A protein surface that mixes acidic side chains with exposed hydrocarbon poses a double problem: a partner must cover the nonpolar parts without stranding charges or hydrogen-bonding groups away from water. The site considered here, on a DUF4262 domain-containing protein from Cellulomonas, is such a surface, and the partner is a 70-residue minibinder. All structures and outcomes described are computed predictions, and none comes from an experiment.

Target sequence: MRTHEDHALRGEIELYGWALQYVVGARLATSFGYTAGLHLRDLPELVDAGLPPEQAWLVLDDVAGRATAGLALDDGAVVGDLPLGLHARLVAVEDTTELHRARALTGSPDRLRALHLDLSVA

Starting binder: MANMTDEEIEESLTKDLKFAYKVWVKGKITEKQYKRYLKFLAKVYLPMIKDKKLRKKMAKLVDEFMGKKQ

Co-folded model of the target and the binder:
Amino acid sequence: MRTHEDHALRGEIELYGWALQYVVGARLATSFGYTAGLHLRDLPELVDAGLPPEQAWLVLDDVAGRATAGLALDDGAVVGDLPLGLHARLVAVEDTTELHRARALTGSPDRLRALHLDLSVA
Amino acid sequence: MANMTDEEIEESLTKDLKFAYKVWVKGKITEKQYKRYLKFLAKVYLPMIKDKKLRKKMAKLVDEFMGKKQ
Repeated sequence: MRTHEDHALRGEIELYGWALQYVVGARLATSFGYTAGLHLRDLPELVDAGLPPEQAWLVLDDVAGRATAGLALDDGAVVGDLPLGLHARLVAVEDTTELHRARALTGSPDRLRALHLDLSVA
Repeated sequence: MANMTDEEIEESLTKDLKFAYKVWVKGKITEKQYKRYLKFLAKVYLPMIKDKKLRKKMAKLVDEFMGKKQ
């Protein structure tokens, strides 16, 4: 079962450059989306929290696309002109243990980097 | 979110499918992005539906959106 899910995830990464995951929490505030596979491009994974799935997807896909096109993803950087009239401050994630799919794809999960998108209305 | 009723999930998924189509028709995303977005929405919402009949209905709705032409 996990091998089947891993195959589907790798296929998504091959087709699109990264996979998008959504973790459903008990409430919206504890729900989050994240990328898996950006680390294969030597990029940090991206995380956004507190958004419903459609909004999480739009924002993550936009930032991931810019990053693979050359946008620098540094801790403290600001990314503007996001979908839904948003901008984000990038904040380093200290603990990536909840990014299960992204960690499963790497041989060095303790080295996995991630940035949280701290979103606000522009 | 895990405590959403089947009715709430049906409403949310329907709204999100319509939104994805609108964004695609307006040219803001490509067809490849549109189809990926629909697959993502289905992956998140369909497992949350408890009633199997409704889940099947909503899976068919996703397929209908997947087959739309711009």

The target presents acidic E12, E54 and D61 around a largely nonpolar patch of L20, Y22, P53, W57 and L58. The starting binder lays its second helix across this patch, while its first helix approaches E54 and L58 and its N-terminus pairs with the backbone of target G25 and A26. Each variant is made from the best design so far and compared with it.

The first variant is R36L, in the binder's second helix. The arginine forms salt bridges with target E12 and D61, hydrogen bonds to the W18 backbone and lies against Y16, L20 and W57. Predicted affinity falls, and no reliable pose emerges. Leucine keeps some hydrocarbon but offers neither charge nor hydrogen bonds, which probably explains the loss.

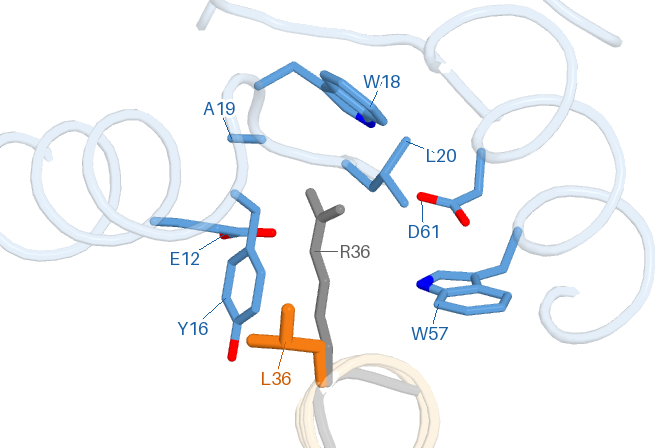
R36L overlaid on the earlier pose near target E12, W18 and D61, with the old side chain gray, the new one orange and target residues blue. Dashes in these pictures mark polar contacts in a single prediction; a bond that most other predictions lack is treated as absent in the text.

Y45F removes a hydroxyl from a second-helix tyrosine that rests on target P53. The variant ranks lower, and its placement is uncertain. Phenylalanine keeps the ring, so the original contact does not explain the result.

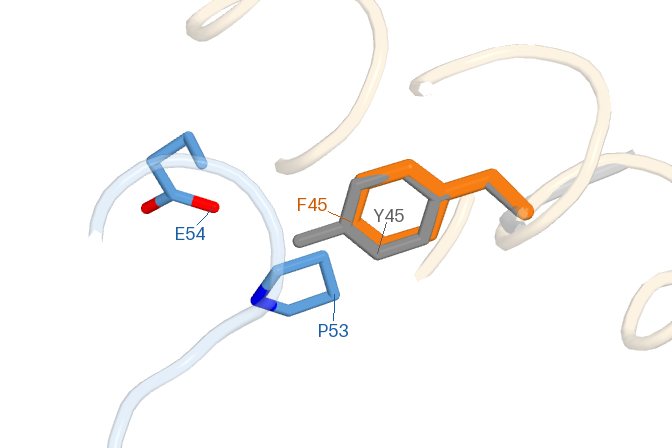
Y45F beside target P53 and E54.

K39N, on the same helix, replaces a lysine that only grazes target Y16. Predicted binding is essentially unchanged. The asparagine makes no lasting contact, suggesting that this position contributes little. The starting design is retained.

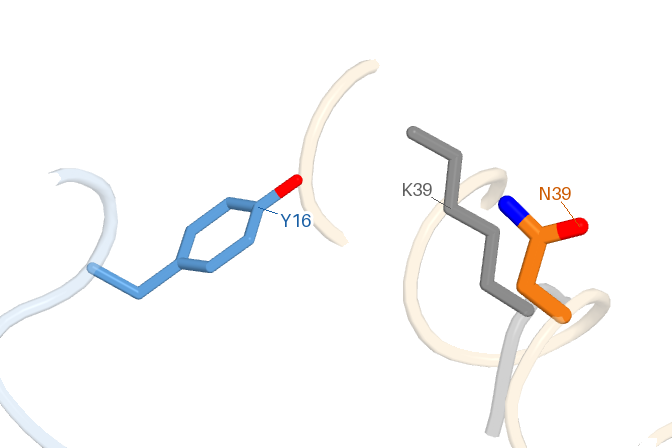
K39N near target Y16.

In the first helix, F19I exchanges a ring lying on target L58 for a smaller, branched side chain. This is predicted to stabilize the complex greatly, and the variant becomes the best design so far. The isoleucine sits against target E54 and Q55. Binder D16 gains a hydrogen bond to the E54 backbone and escapes that residue's like charge, and the N-terminus adds backbone bonds to target A26 and R27, although binder F40 loses touch with L20 and Y22. The smaller residue may let the whole binder settle more favorably.

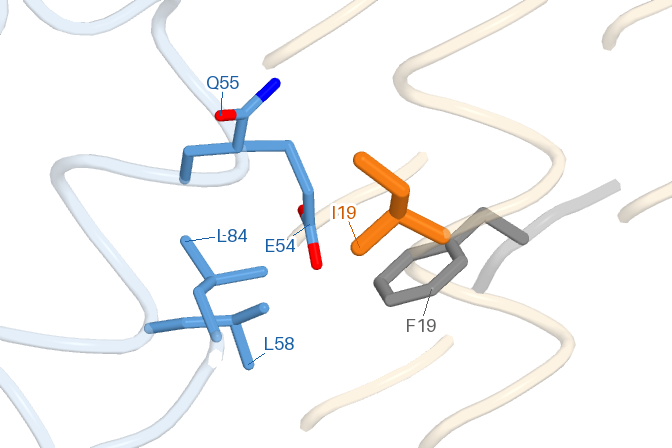
F19I among target E54, Q55 and L58.

K32Y and R36D are introduced together in the second helix. The lysine lies against target L15 and Y16, while the arginine pairs with E12 and bonds to the W18 backbone. Predicted binding is much weaker, with no dependable pose. An aspartate facing E12 would turn attraction into repulsion, though the tyrosine's share cannot be separated.

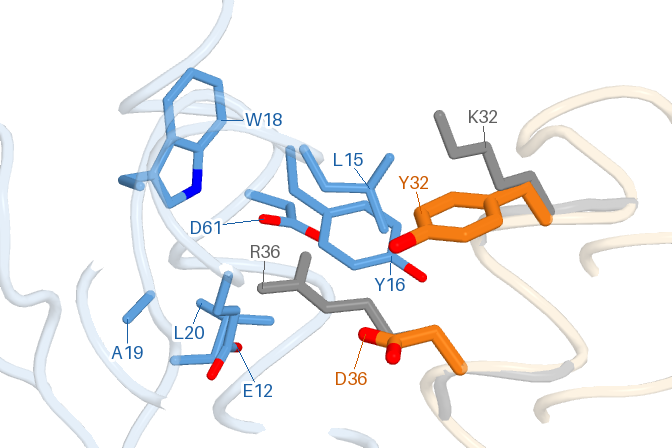
K32Y and R36D overlaid on the earlier pose near target E12, L15 and Y16.

R36M gives a long, flexible, neutral side chain to the position that engages target E12, Y16, W18 and L20. The mutation is predicted to destabilize the complex severely and leaves its geometry unresolved. Taken with R36L, this suggests that hydrocarbon cannot stand in for arginine's charged, hydrogen-bonding tip.

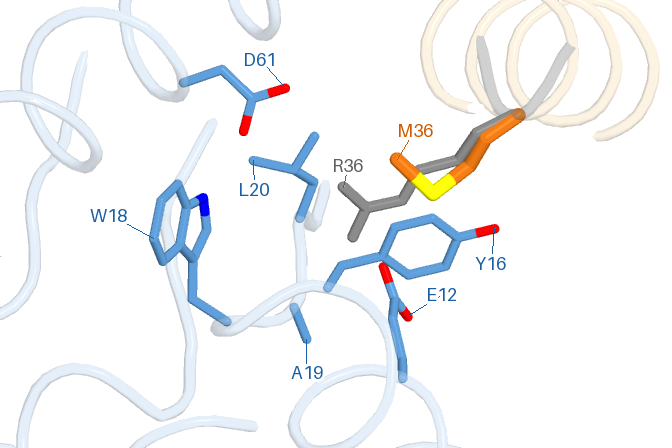
R36M overlaid on the earlier pose near target E12, Y16 and W18.

D63E lengthens an acidic residue in the third helix that has no persistent contact with the target. The variant ranks far lower and cannot be placed with confidence. The interface contacts offer no explanation.

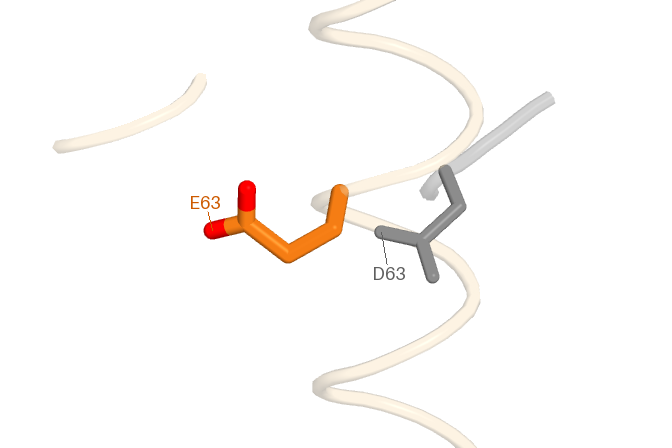
D63E, with no target residue close enough to be drawn.

F40M and L41Q alter neighbors in the second helix, where the phenylalanine now touches target E12 and W57 and the leucine touches E54 and W57. Predicted affinity falls sharply, and no trustworthy pose is found. Losing a ring while adding a polar amide plausibly spoils the cover over W57, but either mutation could be responsible.

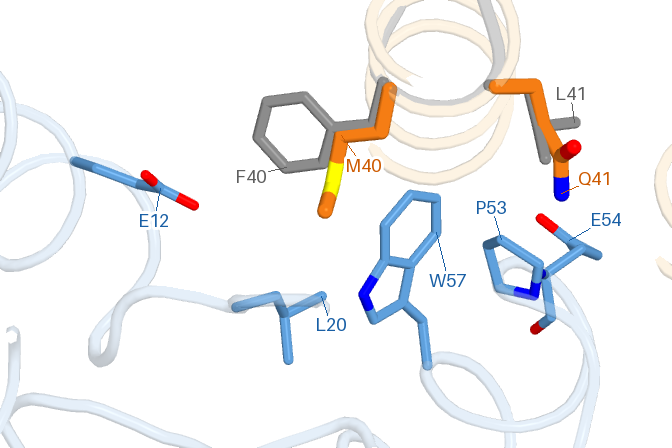
F40M and L41Q overlaid on the earlier pose near target E12, E54 and W57.

A2G and K32Q act at separate places. The N-terminal alanine makes backbone hydrogen bonds with target G25 and A26, and the lysine touches L15 and Y16. Predicted binding is stronger, and both mutations are carried forward. The glycine keeps the bond to G25, and the glutamine stays on Y16. Binder Y37 gains hydrogen bonds to target E54, whereas D16 loses its bonds and again approaches that acid, and M1 lets go of R27. These mixed changes give no clear reason for the gain, and neither mutation can be credited alone.

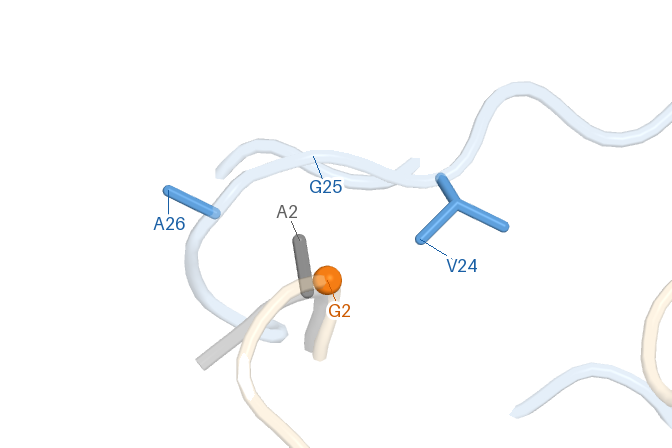
A2G beside target V24, G25 and A26.

I29L moves a methyl branch in a binder loop residue that makes no regular target contact. The variant ranks much lower. The leucine is likewise out of contact, but binder I19 loses its packing on target E54, and Y37 loses its bond to the E54 side chain and its contact with L58. The loop may help position the helices that carry those residues.

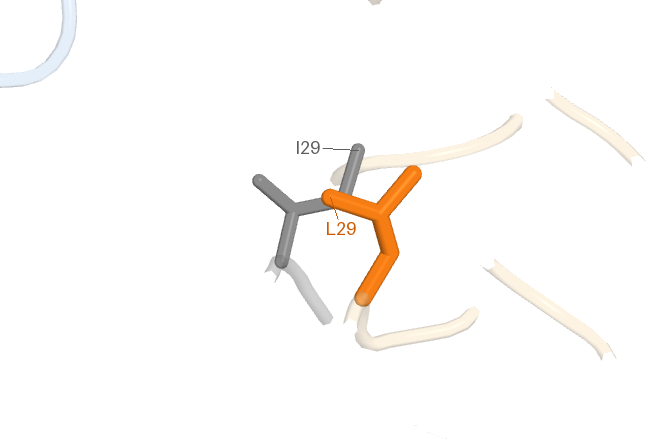
I29L, with no target residue within drawing range.

Y37F removes a hydroxyl from the second helix. The tyrosine hydrogen bonds to both the side chain and backbone of target E54 and packs against E54, W57 and L58. Predicted affinity rises, making this the best design so far. Phenylalanine preserves the packing without the bonds. Burying a hydroxyl costs its interactions with water, and here the bonds may not have repaid that cost.

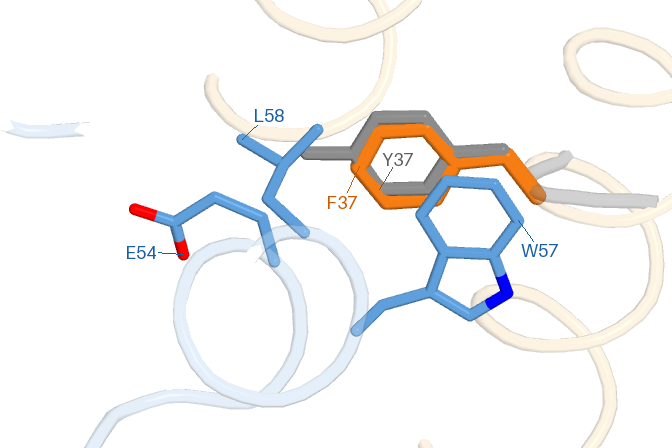
Y37F against target E54, W57 and L58.

F37M and F40R replace that ring, along with the one now spanning target L20, Q21, Y22, P53 and W57. The pair is predicted to destabilize the complex greatly, and no convincing pose results. Removing both rings and pushing a charge into a nonpolar patch is a likely cause, although the individual effects are unknown.

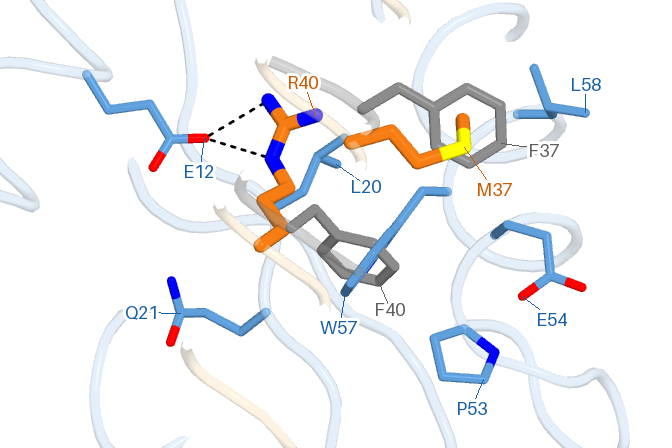
F37M and F40R near target L20, P53, W57 and L58.

F40Y adds a hydroxyl to the ring lying between target L20, Y22, P53 and W57. The ranking holds about level, so phenylalanine stays. Tyrosine keeps most of the packing and bonds to the P53 backbone, while binder Q33 loses contact with W57 and L41 with P53. The gains and losses may cancel.

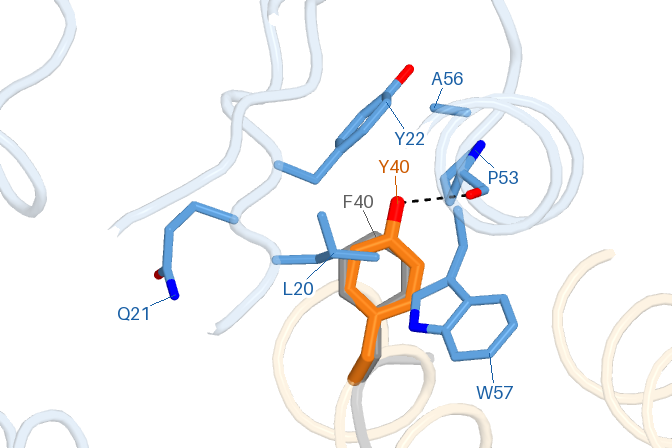
F40Y among target L20, Y22, P53 and W57.

R36F and F40W put an aromatic ring in place of the arginine paired with target E12 and enlarge the ring on P53 and W57. Predicted binding is far weaker, and the pose is uncertain. The missing salt bridge fits the earlier results at position 36, so tryptophan cannot be judged separately.

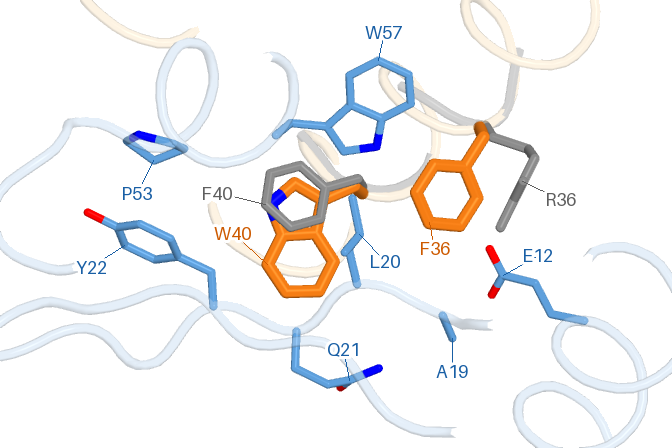
R36F and F40W overlaid on the earlier pose near target E12, Y22 and W57.

R36W and Y45R remove the arginine from target E12, Y16 and W18 and introduce another where tyrosine meets P53. Predicted affinity drops steeply, with no credible pose. Both positions have proved sensitive on their own, and an arginine farther along the helix is probably too distant to restore the salt bridge.

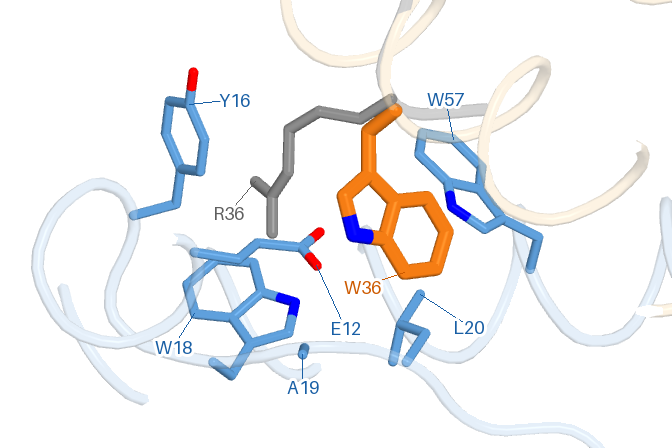
R36W overlaid on the earlier pose near target E12, Y16 and W18.

V44T swaps a methyl for a hydroxyl in a second-helix residue touching target Y22 and P53. Predicted affinity hardly moves, and valine is kept. Threonine makes the same contacts, presumably because its shape is similar. Binder R36 regains its salt bridge with target D61, and K43 trades a bond to Q21 for one to the L20 backbone.

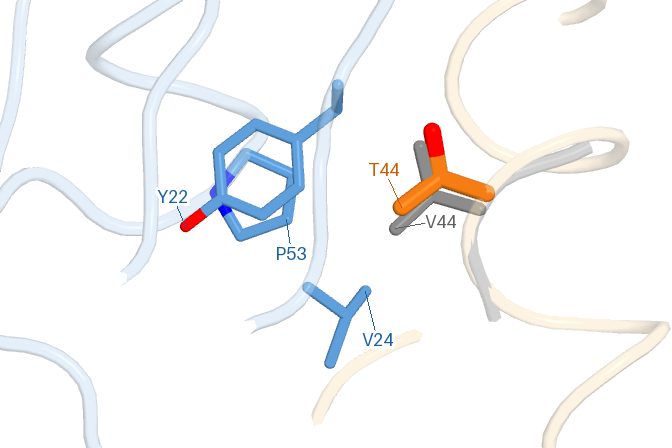
V44T beside target Y22, V24 and P53.

D16S and V23Y both lie in the first helix, where the aspartate sits near the like charge of target E54 and the valine just brushes L58. The variant ranks about the same and is not adopted. Serine hydrogen bonds to E54 and tyrosine packs on L58, but binder I19 leaves E54 and K43 nears the positive charge of target R101. These shifts may offset the local gains.

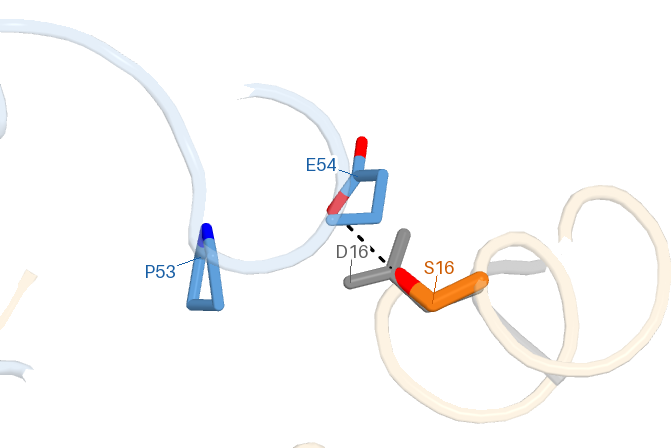
D16S near target P53 and E54.

The best design overall carries A2G, F19I, K32Q and Y37F. Its predicted binding is far stronger than that of the start, and its interface is modelled with confidence.

Final binder: MGNMTDEEIEESLTKDLKIAYKVWVKGKITEQQYKRFLKFLAKVYLPMIKDKKLRKKMAKLVDEFMGKKQ

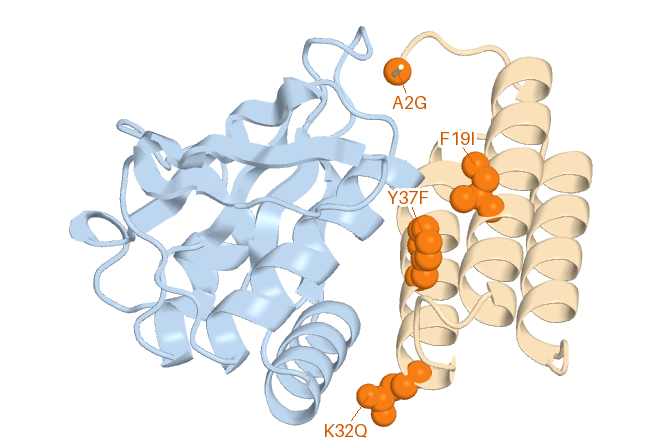
The final complex, with the target pale blue, the binder pale orange and the side chains that differ from the start as orange spheres.

The predictions favor a binder whose second helix combines a charged anchor with aromatic packing. Position 36 is best left as arginine, reaching target E12 and the W18 backbone, since every variant lacking it ranks lower. Position 37 prefers phenylalanine to tyrosine against target E54, W57 and L58. Position 40 accepts either ring over L20, Y22, P53 and W57, position 44 takes valine or threonine, and position 45 favors tyrosine over phenylalanine beside P53. In the first helix, position 19 prefers isoleucine to phenylalanine near E54. The favored design also has glutamine 32 on target Y16 and glycine 2 bonded to G25, though these are supported only as a pair.

The predictions argue against neutral or acidic residues at 36 and against paired mutations that replace the ring at 40 and a nonpolar neighbor with flexible or polar side chains. They also favor leaving binder I29 and D63 alone: at this site, a conservative change away from the interface can be costly, while an added hydrogen bond need not improve predicted binding.